# Side-chain replacements in a minibinder modelled against a RidA family protein

Target, a RidA family protein from a Chloroflexota bacterium: MEFIDPPGLWKAPRYANIVVAGEFAFIAGQTAFDEQGNVVGVGDIDAQCERALQNLMICLRAVKATPQDIVKVTNYVTDRAYLARLVEARNRIIGELRTASTAVVSGLARDTLLVEVDAIAHLGRR

Starting binder, 63 residues: SEEEADWLAMKVESIARDAPSERSAAVGYQFLLKQFLGRDVSGEGLSVEELVALLERRIEELR

Modelled complex:
């Protein structure tokens, strides 16, 4: 297995941002963290969606994948009303995709986080 | 290099095959241009055909 923490993402002490196992990349939940682990866009769902998706794109780039390589997405929002905002941002930033998808309303690891997105990408044979 | 060109060509083909709409394909091509080629053309109103032409030109340059 290969463990990757790309430049531009916060390096968490207890997990890798990306694990490559076989033909798949498992992308840890991306949030509105800057590289220092500070939350960007406190109180601003659109800013947090933007940053979380930018962080997801950094992960995709790091494994030479595009959004079209994503096969599974899990979406977490702290308020049901945020789901439509997240879907709009996803469609604008990474495009509409045919993926397996889960959406959950739940608390997140920090009180100021509003959204989290994890993904699994299929990389093809290496 | 030939490897970079082949990889990019494969990604262009997979976007054309797998994107559910022309709008989604355009976002995918813009992603390739920005993230892998350093070229941000979002907001320029380029057609899918124009975006593919930019990518194909770069593929030939990499070969």
């Amino acid at each position: 297995m290969e463990f990757i923490d790309p430049p531009g993402l916060w390096k968490a002490p207890r997990y890798a941002n990306i694990v490559v196992a076989g033909e798949f990349a498992f992308i840890a939940g991306q949030t509105a963290f800057d590289e220092q682990g500070n939350v960007v866009g406190v109180g601003d769902i659109d800013a947090q969606c933007e940053r979380a998706l930018q962080n997801l794109m950094i992960c995709l780039r790091a494994v030479k994948a595009t959004p079209q390589d994503i096969v599974k997405v899990t979406n977490y929002v702290t308020d049901r009303a945020y789901l439509a905002r997240l879907v709009e941002a996803r469609n604008r930033i990474i495009g509409e995709l045919r993926t397996a998808s889960t959406a959950v309303v739940s608390g997140l690891a920090r009180d100021t986080l509003l959204v989290e997105v994890d993904a699994i990408a299929h990389l093809g044979r290496r | 290099s030939e490897e970079e060109a082949d990889w990019l060509a494969m990604k262009v083909e997979s976007i054309a095959r797998d994107a559910p709409s022309e709008r989604s394909a355009a976002v995918g091509y813009q992603f390739l241009l920005k993230q892998f080629l350093g070229r941000d053309v979002s907001g320029e109103g380029l057609s899918v055909e124009e975006l593919v032409a930019l990518l194909e030109r770069r593929i030939e340059e990499l070969r």

The site considered here comprised the target's helical residues M57, L60, R61, P67, Q68, D69 and N91 to I94, and its loop residues K64 to T66, G95 to L97 and L123. All structures were predicted, and every outcome reflects a computed assessment of the interface rather than a measurement.

Each candidate was made from, and compared with, the incumbent, meaning the best design up to that point. Replacements were always in the binder, and target residues are identified as such. The starting design could not be placed reliably on the target, so its residues had no assignable partners.

## 1. S21N

S21, a binder loop residue with no established partner, became the larger but still polar asparagine. The replacement was predicted to be tolerated, with no appreciable change. The binder's position remained uncertain, and the starting design stayed the incumbent.

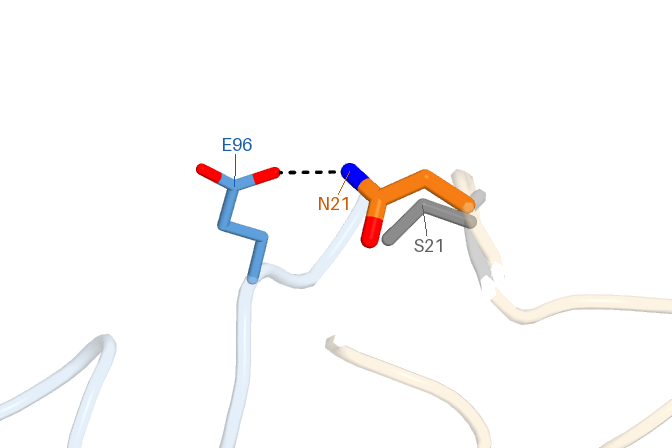
S21N near target E96, with the old side chain in gray, the new one in orange and target residues in blue. Throughout, dashed lines are the polar contacts of just the one model drawn; a bond that most other predictions lack is treated as absent in the text.

## 2. K11H+S24R+F36N

This candidate altered K11 in the first helix and S24 and F36 in the second, none with a known contact. Together the replacements were predicted to be damaging and were dropped. Charge, bulk and aromatic character had all changed, and no dependable complex showed which mattered.

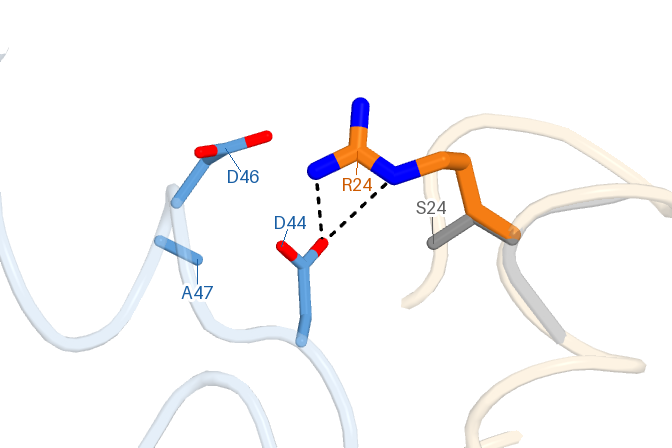
S24R with target D44, D46 and A47, the old binder superposed on the new pose.

## 3. K11R+R23L+V27L

Position 11 kept its positive charge, while R23 and V27 in the second helix became leucines. None of the original residues had a defined partner. The prediction was that this set was damaging, and it was discarded. No credible binding mode emerged to explain why.

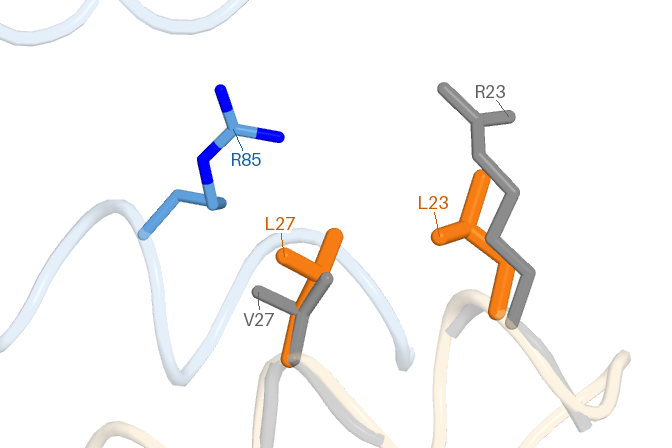
V27L and R23L with target R85, the old binder superposed on the new pose.

## 4. W7Y+V27I

W7 in the first helix received a smaller aromatic ring, and V27 in the second gained a carbon. Neither had an assignable contact. The pair was predicted to be damaging and was not retained. Placement stayed unreliable, and the two effects could not be separated from this candidate alone.

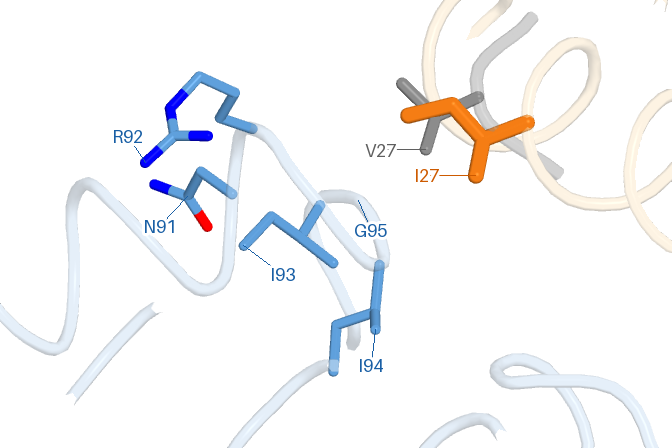
V27I beside target N91, R92, I93, I94 and G95.

## 5. V27I

V27, without a known partner, was changed to isoleucine on its own, preserving a branched hydrophobic side chain. Predicted to be tolerated, the replacement neither displaced the incumbent nor settled the binder's position. By inference, W7Y was the likelier liability in candidate 4.

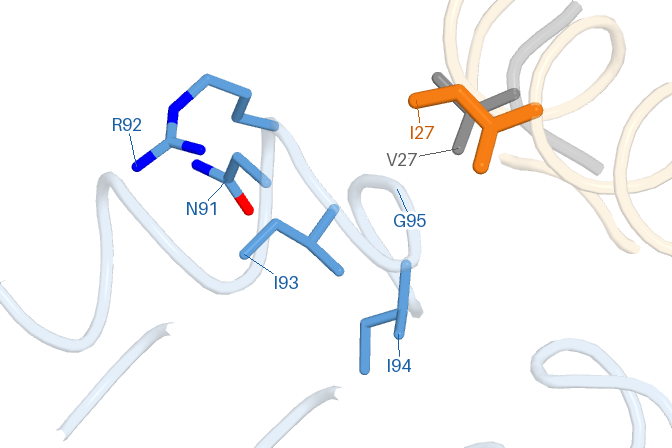
The single replacement V27I, with target residues N91 to G95.

## 6. W7Y

The other half of that pair exchanged W7, whose contacts were undefined, for tyrosine. This was predicted to be damaging and was rejected. The result supported the inference from candidate 5, although the uncertain complex offered no structural explanation.

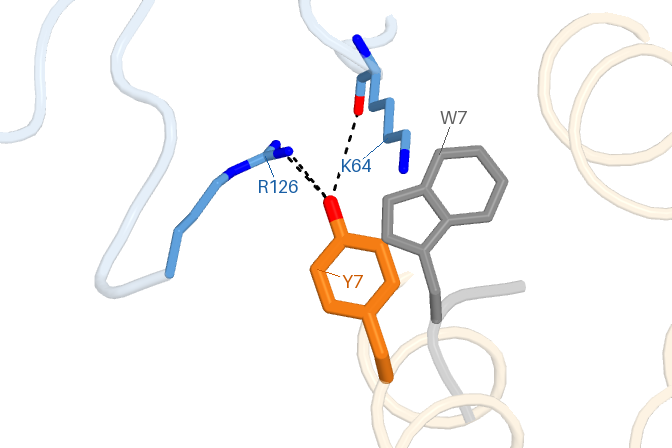
W7Y with target K64 and R126.

## 7. W7Q

The same tryptophan, with no established partner, became a flexible, polar glutamine. A damaging effect was predicted, and W7 was kept. Both smaller residues had thus fared worse in the starting background, but without a reliable pose the cause remained unknown.

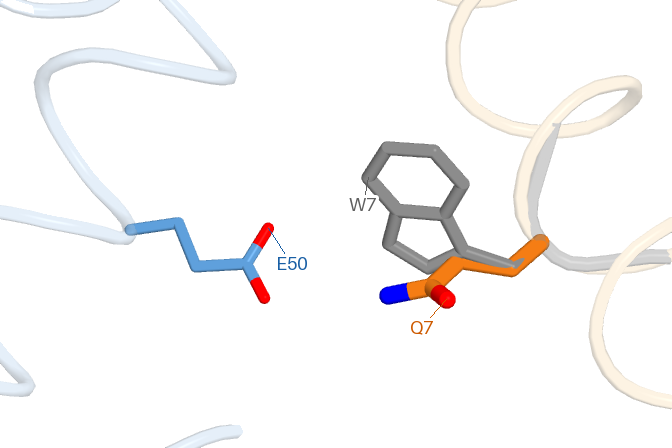
W7Q with target E50, the old binder superposed on the new pose.

## 8. V27I+Q35Y

V27I was combined with an aromatic ring in place of Q35, two turns further along the second helix. Neither original residue had a defined contact. The combination was predicted to be tolerated and left the incumbent in place. The added hydrophobic surface did not suffice to fix the binder at any site.

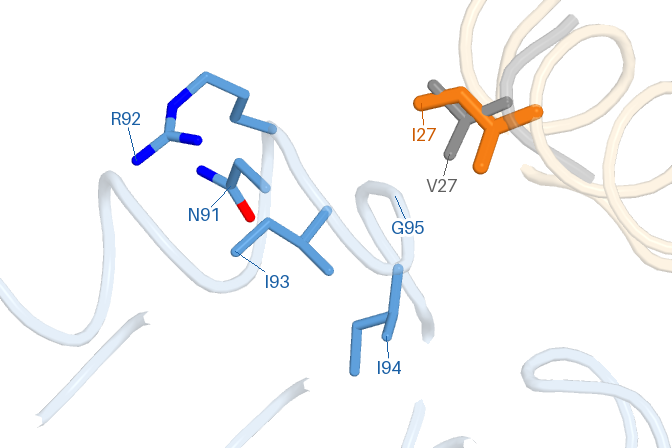
V27I from the paired replacement, shown with target residues N91 to G95.

## 9. W7Q+S24H+Q35D

Here W7 became glutamine, and the second helix received histidine at S24 and aspartate at Q35, all positions without known partners. The candidate was set aside after the changes were predicted to be damaging. It had no dependable pose. W7Q had been unfavorable alone, so little could be learned about the other two.

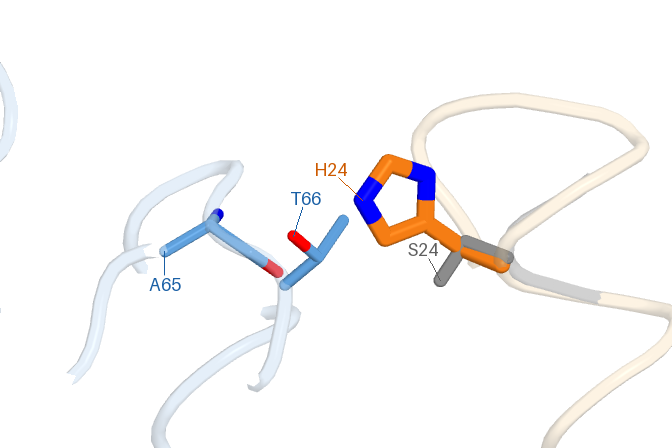
S24H with target A65 and T66, the old binder superposed on the new pose.

## 10. R23D+S24D+F31H

Aspartates replaced R23 and S24, and histidine replaced F31, making the second helix more acidic and less hydrophobic. No contacts could be assigned to the original residues. These replacements were predicted to be damaging and were not kept. The binder again lacked a trustworthy position, leaving the loss unexplained.

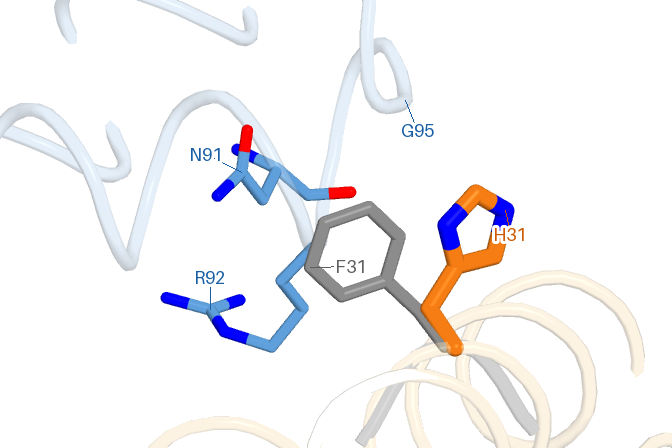
F31H with target N91, R92 and G95, the old binder superposed on the new pose.

## 11. V27I+K34E+Q35Y

The replacements of candidate 8 were joined by a charge reversal at K34, which like V27 and Q35 had no known partner. The combination was predicted to be strongly advantageous and became the incumbent.

A well-defined complex appeared. Binder I27 rested against target I94, and binder E34 formed a salt bridge with target R61. Binder Y35 lay against target R61, K64 and A65 and hydrogen-bonded to the A65 backbone. Since only K34E distinguished this candidate from candidate 8, it was decisive in this background, probably by turning repulsion from target R61 into attraction. Whether it would have sufficed alone was not tested.

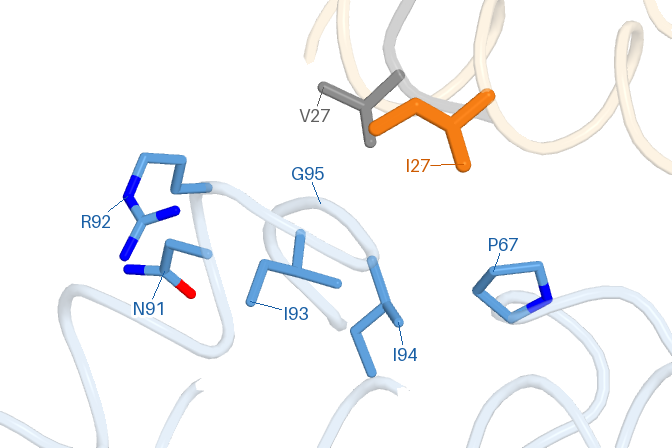
V27I with target P67 and residues N91 to G95.

## 12. A19L+L32R

Binder A19, in the loop between the first two helices, grazed target Q68, while binder L32 sat against target T66. Changing them to leucine and arginine was predicted to be severely damaging, and the incumbent was kept. The defined pose was lost. Leucine may have crowded the loop, or arginine may have put a charge where a nonpolar contact was needed.

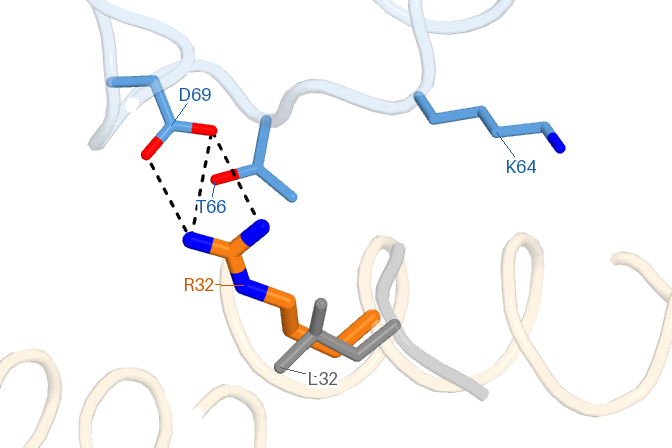
L32R with target K64, T66 and D69.

## 13. W7Y+A19S

Binder W7 leaned on target R126, and binder A19 made only slight contact with target Q68. Their replacement by tyrosine and serine was predicted to be advantageous, and both were carried forward.

Binder S19 hydrogen-bonded to target Q68, whereas binder Y7 merely brushed target L123 and R126. A small hydroxyl side chain suits a neighboring glutamine amide, making serine a plausible source of the gain, but it was not isolated. W7Y had been unfavorable in the starting background, and its contribution here was unresolved.

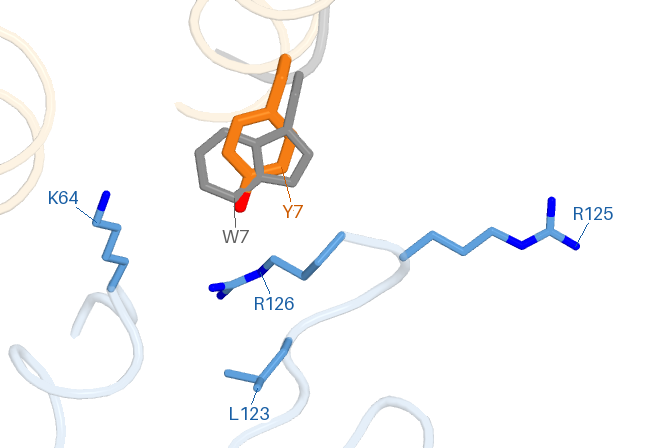
W7Y with target K64, L123, R125 and R126.

## 14. Y7W+R23A+E34K

Positions 7 and 34 reverted to their starting residues, and R23 was shortened to alanine. Binder Y7 had skimmed target L123 and R126, and binder E34 had paired with target R61. Binder R23 had lain against target R92 and hydrogen-bonded to the backbone of target N91 and R92. The set was predicted to be damaging and was rejected.

Neither A23 nor K34 held a steady contact. Binder W7 and F36 met target K64, but binder Y35 lost that contact and its bond to target A65, and binder F31 left target L60. Removing polar anchors at both ends of the helical contact probably loosened it.

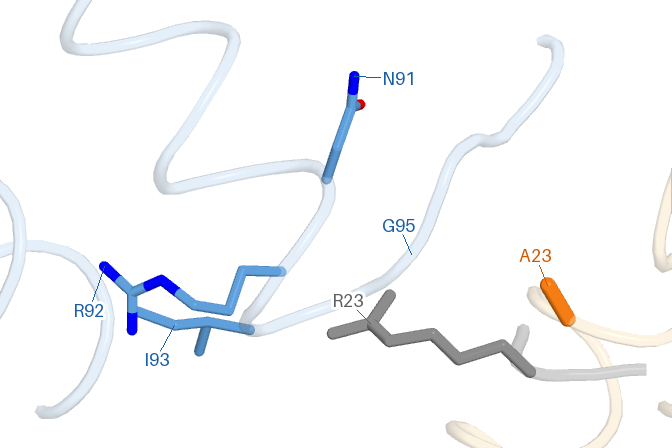
R23A with target N91, R92, I93 and G95.

## 15. I15L+E34F+Y35H

Leucine replaced binder I15, which touched target Q68, and phenylalanine replaced E34, the partner of target R61. Histidine replaced Y35, which contacted target R61, K64 and A65 and hydrogen-bonded to the backbone of target L60 and A65. Predicted to be highly damaging, the changes were discarded.

Much contact nevertheless survived. Binder L15 still touched target Q68, F34 lay against target R61, and H35 met target R61 and K64 while bonding to the backbone of K64 and A65. The missing salt bridge was a likely cost, although the smaller ring at 35 or the altered branching at 15 could have contributed.

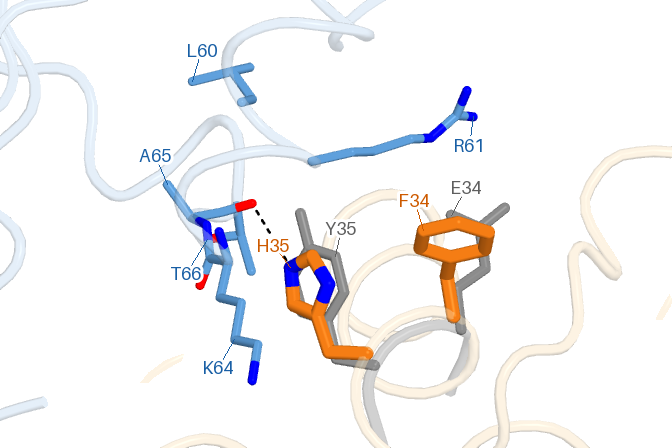
Y35H and E34F with target L60, R61, K64, A65 and T66.

## 16. D18I

D18, at the end of the binder's first helix, had no persistent target contact and was changed to isoleucine. The replacement was predicted to be advantageous, giving a new incumbent. Binder I18 settled against target Q68, alongside binder I15 and S19. It probably helped by exchanging an unpartnered charge for a hydrophobic surface that could cover part of the glutamine side chain.

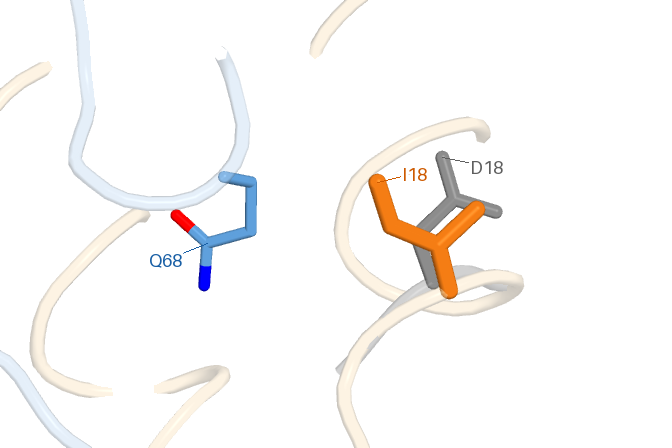
D18I beside target Q68.

## 17. K11L+R23Y+E34P

Binder K11 and E34 formed salt bridges with target D69 and R61, respectively, and binder R23 bonded to the backbone of target N91 and R92. Substituting leucine at 11, tyrosine at 23 and proline at 34 was predicted to be severely damaging, so the incumbent stood. The binder could no longer be placed reliably. The charged anchors had been removed together, and proline may also have distorted the second helix.

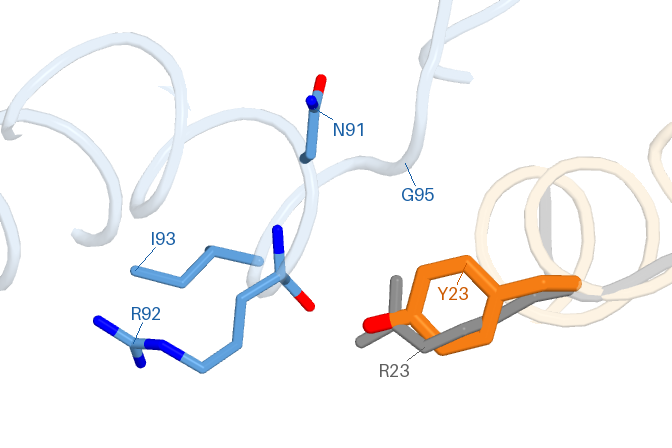
R23Y with target N91, R92, I93 and G95, the variant superposed on the earlier design's pose.

## 18. I18M+E34I+Y35A

Binder I18, resting on target Q68, became methionine, and E34, paired with target R61, became isoleucine. Y35, which covered target R61, K64 and A65, was cut back to alanine. The prediction was strongly damaging, and none of the changes was retained. No dependable complex remained, plausibly because the salt bridge and the adjacent aromatic contact vanished together. The effect of methionine could not be separated.

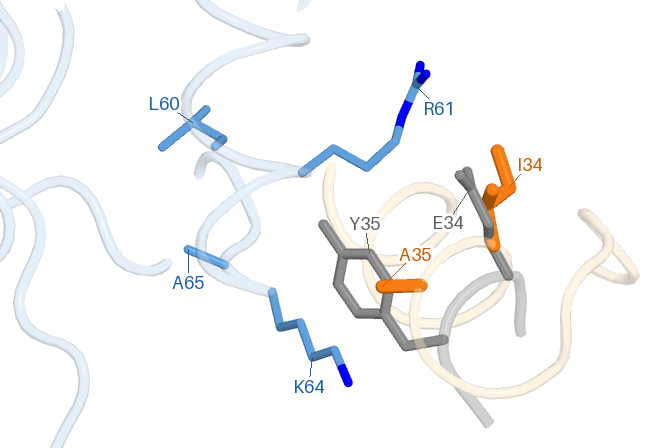
Y35A and E34I with target L60, R61, K64 and A65.

## 19. Y35N

Binder Y35, which lay against target R61, K64 and A65 and bonded to the A65 backbone, was changed to asparagine alone. This was predicted to be damaging, and tyrosine was kept.

Binder N35 hydrogen-bonded to the backbone of target K64 and A65 and still touched K64, but no longer lay against R61 or A65. Farther away, binder P20 lost contact with target L97. Hydrogen bonding evidently did not make up for the loss of the broad aromatic ring.

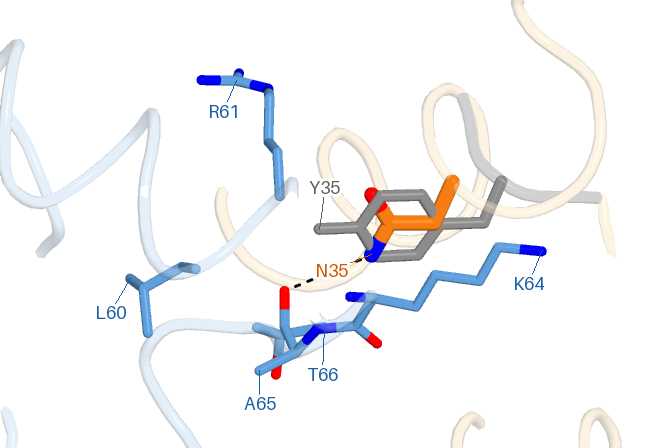
Y35N with target L60, R61, K64, A65 and T66.

## The best design and the target's preferences

The best design was candidate 16, carrying W7Y+D18I+A19S+V27I+K34E+Q35Y. It was predicted to be greatly improved over the start, with a confidently modelled interface.

Final binder: SEEEADYLAMKVESIARISPSERSAAIGYQFLLEYFLGRDVSGEGLSVEELVALLERRIEELR

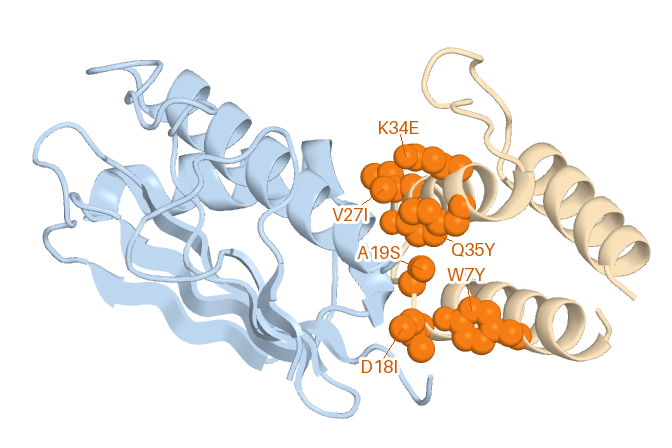
The final complex, with the target in pale blue, the binder in pale orange and side chains differing from the start as orange spheres.

The predictions favored a hydrophobic face on the binder's second helix, flanked by polar anchors. Binder I27 met target I94, L32 met target T66, and F31 spanned target M57, L60, R61, T66 and P67. At one end, the best-supported preferences were glutamate at 34, opposite target R61, and tyrosine at 35, over target R61, K64 and A65. At the other, binder R23 bonded to the backbone of target N91 and R92, S24 bonded to target Q68 and the E96 backbone, and P20 rested on target E96 and L97.

Around target Q68, the models favored isoleucine over aspartate at binder position 18, accompanied by I15 and a small hydrogen-bonding serine at 19. Binder K11 supplied a positive partner for target D69. Position 7 was peripheral, with no consistent preference.

The predictions argued against shrinking Y35 and against putting a positive or nonpolar residue at 34. Removing R23 or the charge at 11, enlarging residue 19 and placing a charge at 32 also appeared best avoided, although these changes were examined only in combinations.